The surface this binder covered lay on a small RNA 2'-O-methyltransferase from Alphaproteobacteria. It ran from the end of a helix and its neighbouring loops across several strands, and it offered a mixture of small hydrophobic side chains, exposed backbone and charged groups. The binder was a nanobody of 113 residues. Every structure and every change in binding that I describe came from computation, not from measurement.

Here is the target sequence: MSTELHLARLDQLVADILALGARSVLDMGCGDGVLILELLKYPVIEKLAGMDVGEEAIRRLRQTLSALPQKDRDRVTLAKGSMLDADQRWQGFDLAVMLETIEHLDPADLSRLERRLFHDFAPRWIIITTPNSEFNDLLGVPPHRFRHPDHRFEWDRARFAAWARGVAKRHGYAVDLKPLGGAHPLLGGPSQMALFARISPLDQE

And here is the starting nanobody: QVQLQESGGGLVQAGGSLRLSCAASGNKPDQHPHGWYRQAPGKEREFVAAIKHYWEFFYADSVKGRFTISRDNAKNTVYLQMNSLKPEDTAVYYCASELYMYWGQGTQVTVSS

Residues are numbered sequentially along each chain, not by an antibody scheme. In the starting model, the binder's CDR1 met the target's L20, R124, W125 and D203. CDR2 lay over the helix end and the loop after it, from A15 to R23. CDR3 covered the strands, with the binder's M101 resting among the target's A174 to D176 and L195 to A197. Each variant was made from the best design up to that point, which I'll call the current lead, and every replacement was on the binder.

The first variant combined Q31E, K52N and F58W, and according to the prediction it was better at holding the target. The binder's E31 kept the backbone hydrogen bond to the target's R124. N52 still hydrogen-bonded to the backbone of the target's L18, though it gave up the lysine's packing against G21. W58 lay on the target's L18 and A19 but no longer on A15. Nearby, the binder's H32 gained a hydrogen bond to R124 and its H53 settled against G21 and W125, while its H32, P33 and A50 lost some packing. Because the replacements came together, I can't credit any one of them. All three were carried forward as the current lead.

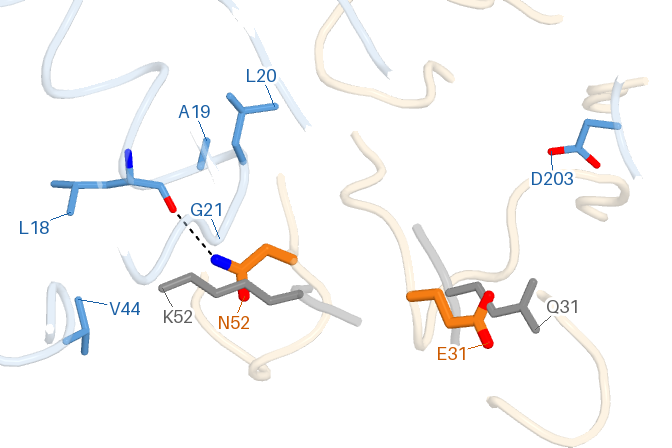
K52N and Q31E are shown near the target's L18 to G21, V44 and D203, with old side chains gray, new ones orange and target residues blue. Dashes in these pictures mark polar contacts in a single prediction; the text follows the consensus of the predictions, so the two can differ.

With E98S on the binder, predicted binding fell far below the current lead. The glutamate had hydrogen-bonded to the target's W125, and with serine the nanobody could not be placed with confidence. A carboxylate is a good acceptor for the ring NH of tryptophan, and serine was probably too short to stand in for it.

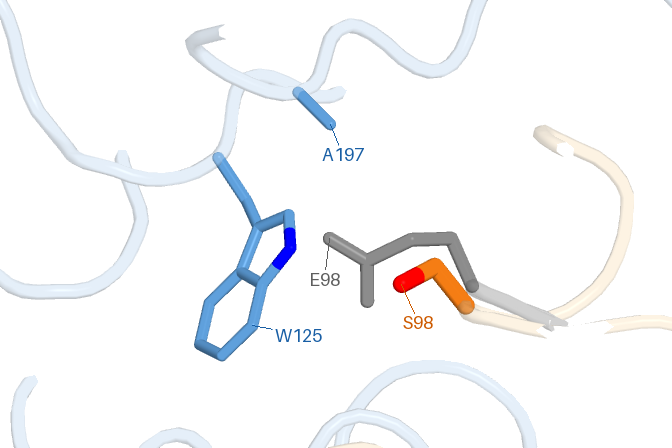
E98S appears beside the target's W125 and A197.

P33F made computed binding much weaker. The proline had rested against the target's L20, and the variant had no reliable binding arrangement. Phenylalanine is hydrophobic too, but it is much larger and leaves the backbone freer, so crowding or a change in loop shape may have been responsible.

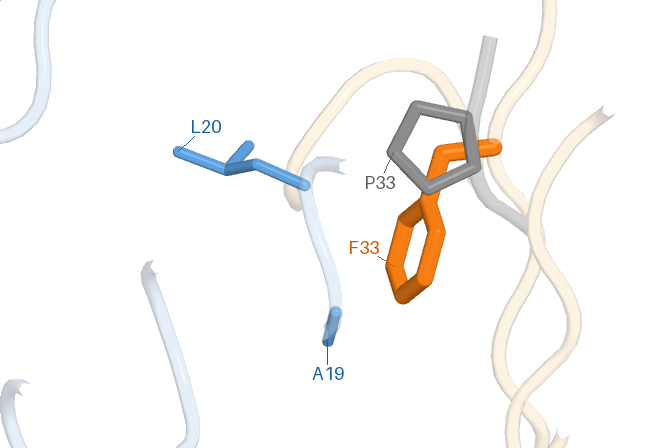
P33F is overlaid on the earlier design's pose, next to the target's A19 and L20.

The prediction for N52S was a binder far worse at holding the target. Asparagine had supplied the hydrogen bond to the backbone of the target's L18, and no convincing complex emerged with serine. Serine can donate a hydrogen bond, but its hydroxyl sits closer to its own backbone and may have fallen short.

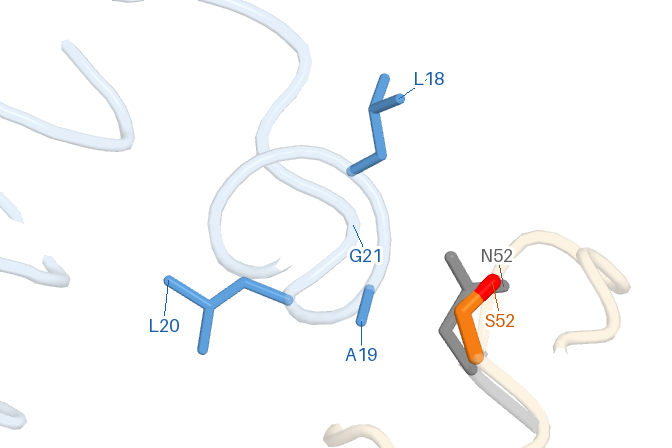
N52S is laid onto the earlier pose beside the target's L18 to G21.

With Y100D, modelled binding was sharply down against the current lead. The tyrosine had hydrogen-bonded to the target's D16 and K178 while packing against K178 and L195. The variant's placement was uncertain. You might expect aspartate to suit a nearby lysine, but it removed the ring and brought a negative charge toward the target's D16 and D176, and either could have outweighed that attraction.

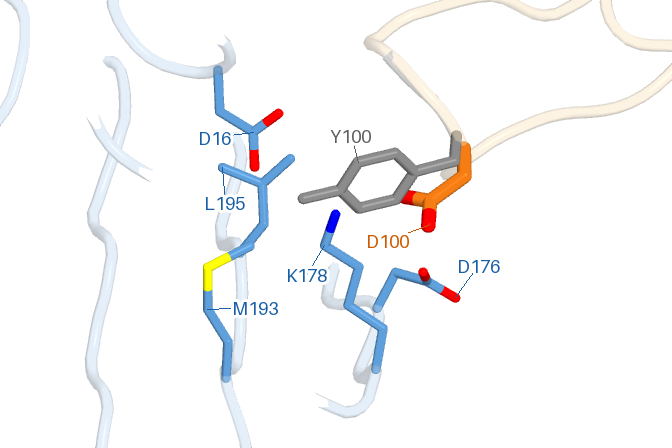
Y100D is superimposed on the earlier pose among the target's D16, D176, K178, M193 and L195.

P33V, H53S and Y102I together made predicted binding much weaker. In the current lead, the binder's P33 lay against the target's L20, its H53 against G21 and W125, and its Y102 only grazed A174. There was no dependable structure to show what replaced those contacts. Losing the proline's rigidity or the histidine's packing seemed plausible, but the effects could not be separated.

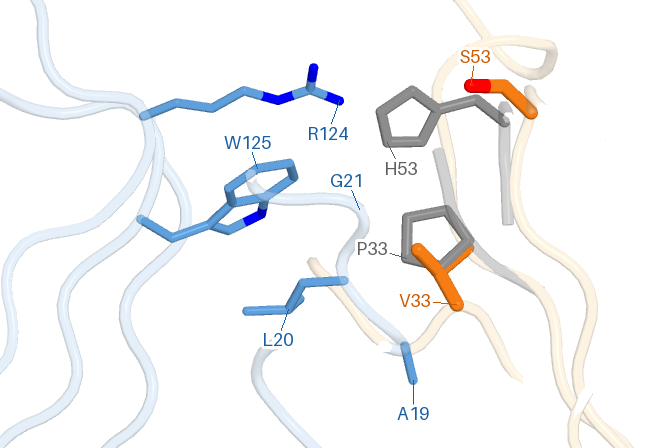
H53S and P33V are overlaid on the earlier pose with the target's A19 to G21, R124 and W125.

Next came W58Q, L99R and Y102D, which by the prediction left the binder far less able to hold the target. W58 had covered the target's L18 and A19, L99 had nestled among D16, A19, L20 and L195, and Y102 had been peripheral. The variant found no well-defined position. My reading is that polar and charged groups suited these largely hydrophobic spots poorly, even with the target's D16 as a possible partner for arginine.

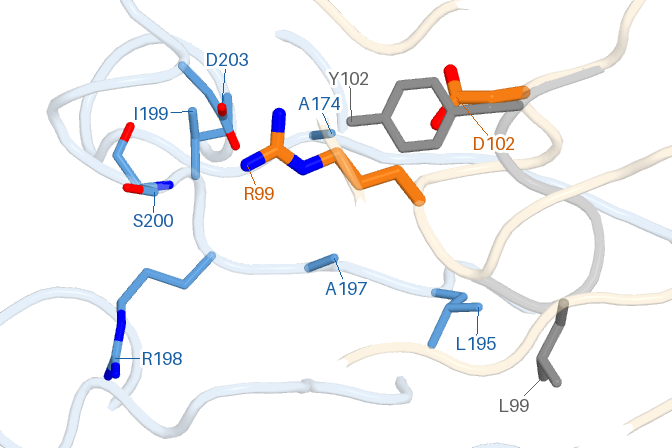
L99R and Y102D are laid onto the earlier pose, with target residues including A174, L195, A197 and D203.

With N52R, Y54N and Y100H on the binder, computed binding was down relative to the current lead. Here we could inspect the new contacts. R52 kept the hydrogen bond to the target's L18 backbone and added packing against L18 and G21. N54 only brushed the target's R23, where tyrosine had lain across G21 and R23. H100 still packed against the target's K178 and L195, but it exchanged the hydrogen bonds to D16 and K178 for bonding and packing with D176.

Elsewhere, the binder's E98 gained a salt bridge to the target's R124, and its P33 and A50 gained packing, while H53 came away from the target's G21 and W125, and W58 from A19. So new contacts did not guarantee a better design. The lost aromatic packing may have mattered more, though no single replacement could be blamed.

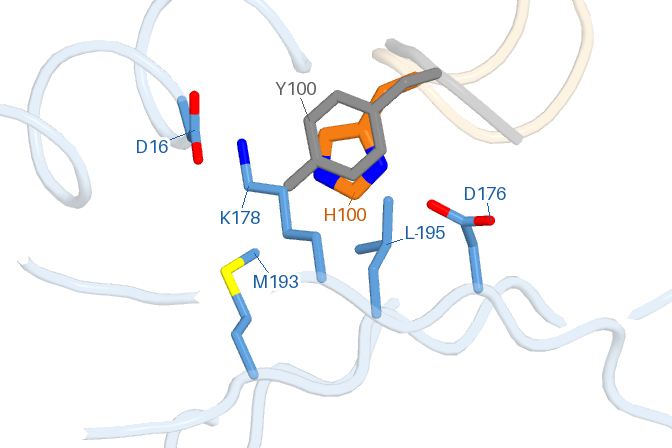
Y100H is shown among the target's D16, D176, K178, M193 and L195.

E98V, M101Y and Y102L were predicted to make binding far weaker, and they gave no trustworthy complex. Valine could not reproduce the glutamate's hydrogen bond to the target's W125. The flexible methionine had fitted along the target's strands around V175 and F196, where a rigid ring might fit less well. Y102 had offered little contact to lose, but its share in the outcome was unknown.

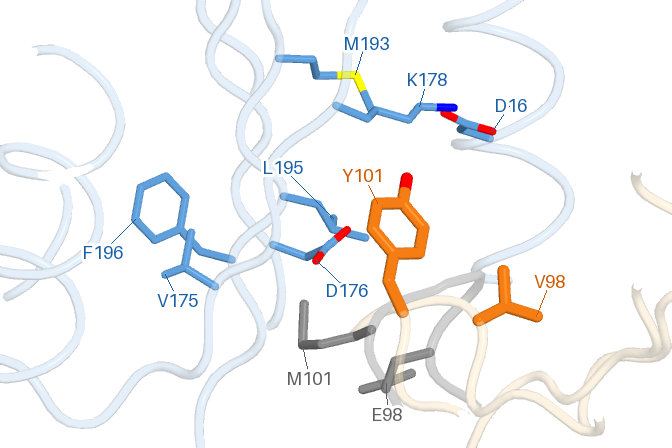
M101Y and E98V are superimposed on the earlier pose, with target residues including V175, D176, L195 and F196.

G26L, P33S and E98L, according to the calculation, made the binder much worse at holding the target. G26 had scarcely reached the target's D203, whereas P33 had packed against L20 and E98 had bonded to W125. The new arrangement was unresolved. Positions 33 and 98 had each been sensitive when changed alone, so either might have accounted for this, and replacing a glycine could also have strained the loop.

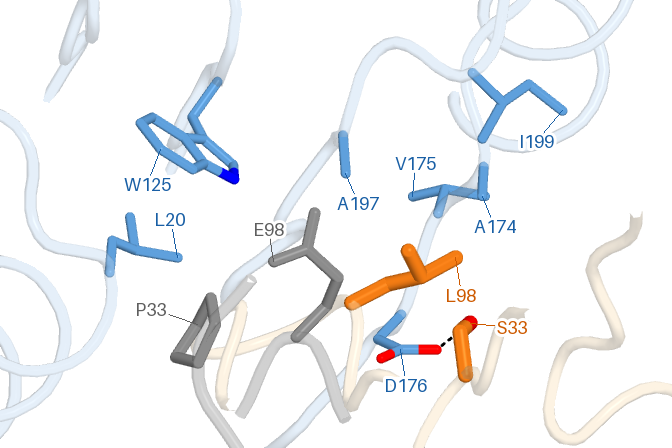
E98L and P33S appear with target residues including L20, W125, A174 and A197.

With P33W, Y54R and E56V, predicted binding dropped far below the current lead. P33 had met the target's L20, Y54 had covered G21 and R23, and E56 had lightly touched L18 and V44. No clear docking position remained. A bulky tryptophan in the proline's place, an arginine facing the target's R23 and the removal of a nearby negative charge were all possible causes.

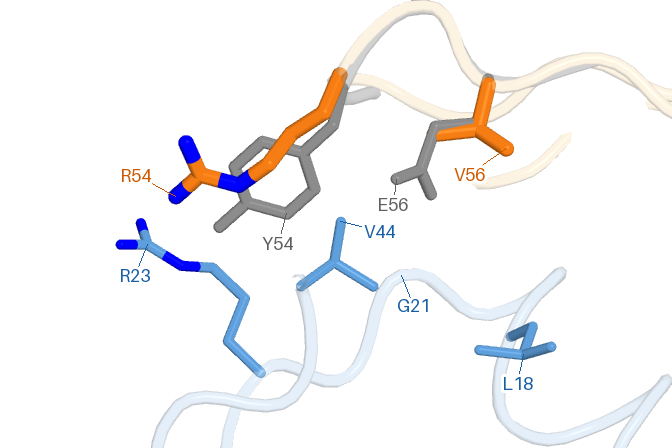
Y54R and E56V are overlaid on the earlier pose near the target's L18, G21, R23 and V44.

N52A on its own made modelled binding much weaker, and it left the nanobody's position in doubt. Alanine's methyl group cannot make the asparagine's hydrogen bond to the target's L18 backbone, which supported the idea that this bond helped anchor CDR2.

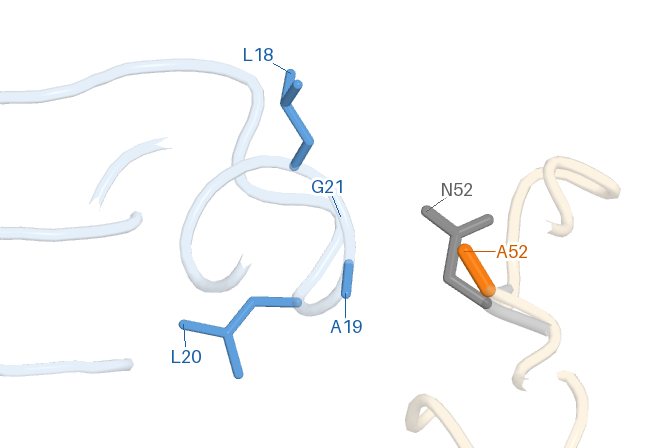
N52A is placed on the earlier pose alongside the target's L18 to G21.

N52M, the prediction said, made the binder far worse at holding the target, with no reliable complex to examine. Methionine had the length to reach the target's L18, but no donor for its backbone. Lysine, asparagine and arginine had all made that bond, so the position appeared to need both reach and a hydrogen-bond donor.

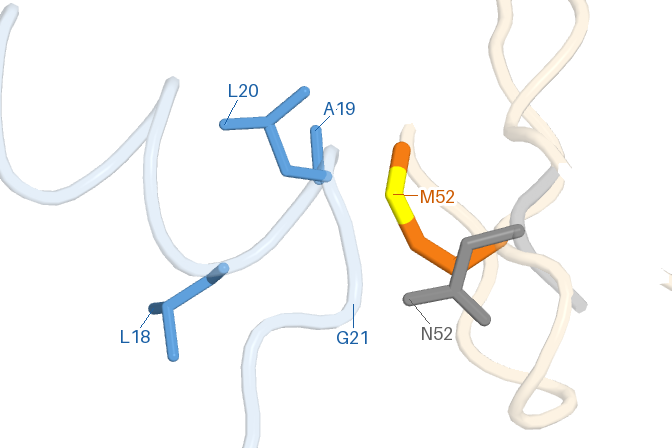
N52M is superimposed on the earlier pose by the target's L18, A19, L20 and G21.

With N52T, L99G and Y100F on the binder, computed binding was far down against the current lead, and the bound arrangement was unclear. Threonine, like serine, may have been too short for the target's L18 backbone. Glycine removed the side chain that had filled the space between the target's helix and L195. Phenylalanine kept the ring but lacked the hydroxyl for bonding to D16 and K178. Any of these could have contributed.

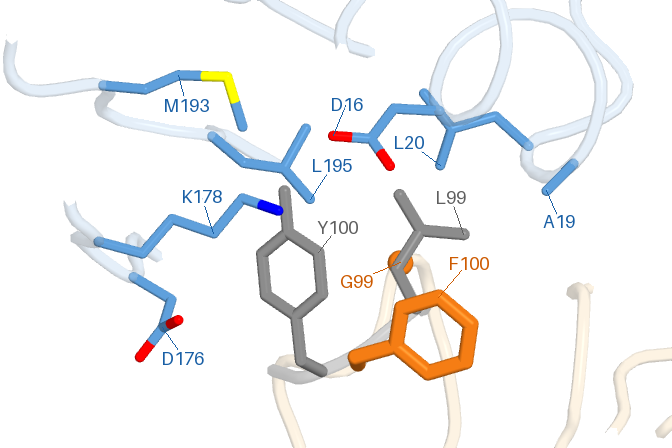
Y100F and L99G are laid onto the earlier pose, with target residues including D16, A19, L20, K178 and L195.

W58L made predicted binding stronger. Tryptophan had lain against the target's L18 and A19, while leucine packed against A15, about a turn back along the helix. This was a single replacement, so the gain belonged to it. A smaller hydrophobic side chain may have sat more comfortably there, although the contacts alone did not explain the improvement. W58L was carried forward with the three earlier replacements, and this variant became the current lead.

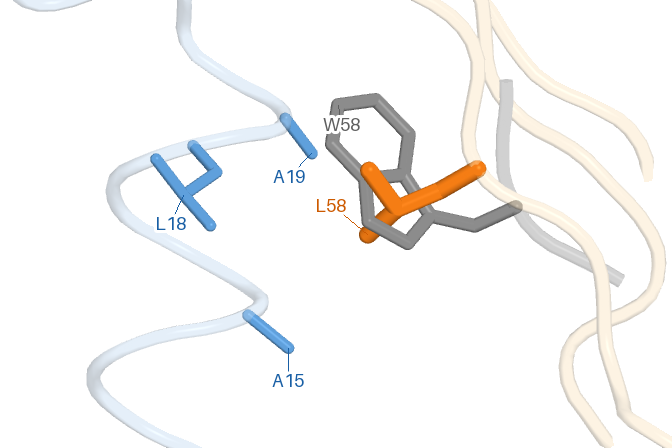
W58L is shown against the target's A15, L18 and A19.

H32Y, by the prediction, made the binder worse at holding the target. In the current lead, the histidine both hydrogen-bonded to the target's D203 and packed against it, and tyrosine leaned on R124 instead. The binder's P33 gained packing with the target's W125, and its E31 was no longer close to the like charge of D203, but its E98 lost packing with A197. Those gains apparently did not repay what was lost, and the compact histidine may have been better shaped to meet the aspartate.

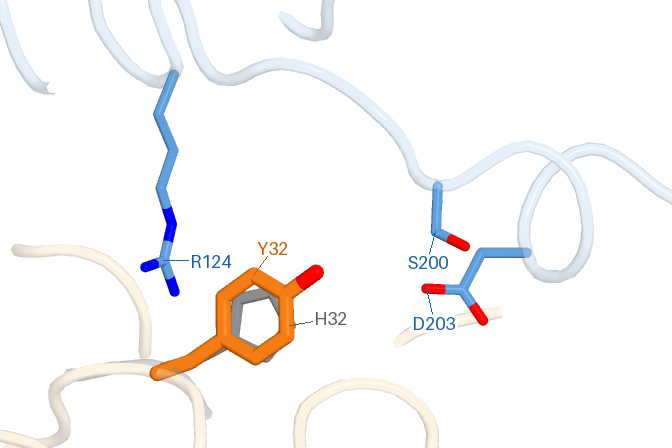
H32Y appears with the target's R124, S200 and D203.

G26M, Y54S and Y102P made expected binding much weaker, and the variant could not be confidently positioned. G26 had only skimmed the target's D203 and E205, as Y102 had A174, while Y54 had rested on G21 and R23. Serine could hardly replace that ring's surface. Removing a glycine and introducing a proline might also have reshaped the loops, so the cause stayed open.

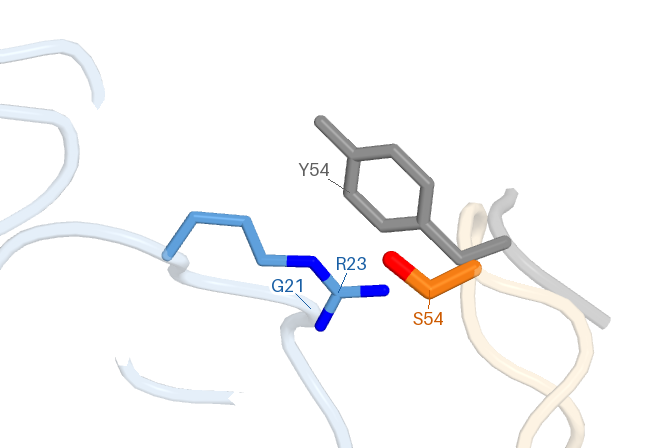
Y54S is overlaid on the earlier pose beside the target's G21 and R23.

The best design overall therefore carried Q31E, K52N and F58L, the last reached by way of tryptophan. Its predicted binding was far better than that of the starting nanobody, and its interface was modelled with confidence.

Here is its sequence: QVQLQESGGGLVQAGGSLRLSCAASGNKPDEHPHGWYRQAPGKEREFVAAINHYWEFLYADSVKGRFTISRDNAKNTVYLQMNSLKPEDTAVYYCASELYMYWGQGTQVTVSS

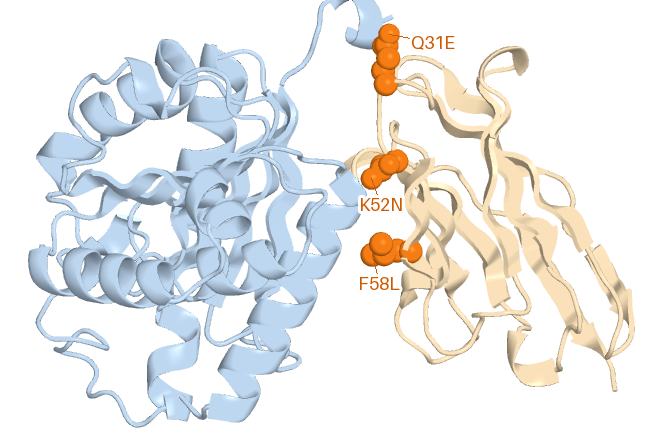
The whole final complex is shown with the target pale blue, the binder pale orange and the side chains that differ from the start as orange spheres.

So what did this target want from a binder? At the helix end, the predictions favored a donor at binder position 52 that could reach the target's L18 backbone, with asparagine far ahead of serine, alanine or methionine. At position 58 they preferred leucine, resting on A15, to tryptophan. In CDR1 they favored histidine at 32 for the target's D203 and a compact proline at 33 for L20. In CDR3 they favored glutamate at 98 to bond with W125, and tyrosine at 100 to bond with D16 while lying against K178, M193 and L195.

Other preferences were less certain, because no variant isolated them. The best model had the binder's hydrophobic L99 and M101 around the target's L195, the rings of its H53 and Y54 over the target's G21 loop, and its E56 in a salt bridge with R23. The binder's E31 kept a backbone hydrogen bond with R124 but sat near the negative D203, so its charge was not shown to help.

The predictions argued against shortening the polar side chains at 52 and 98 or removing their bonding groups, against large aromatics at 32 and 33, and against aspartate at 100. They favored a binder that kept those polar anchors and covered the helix and strands with hydrophobic side chains sized to fit.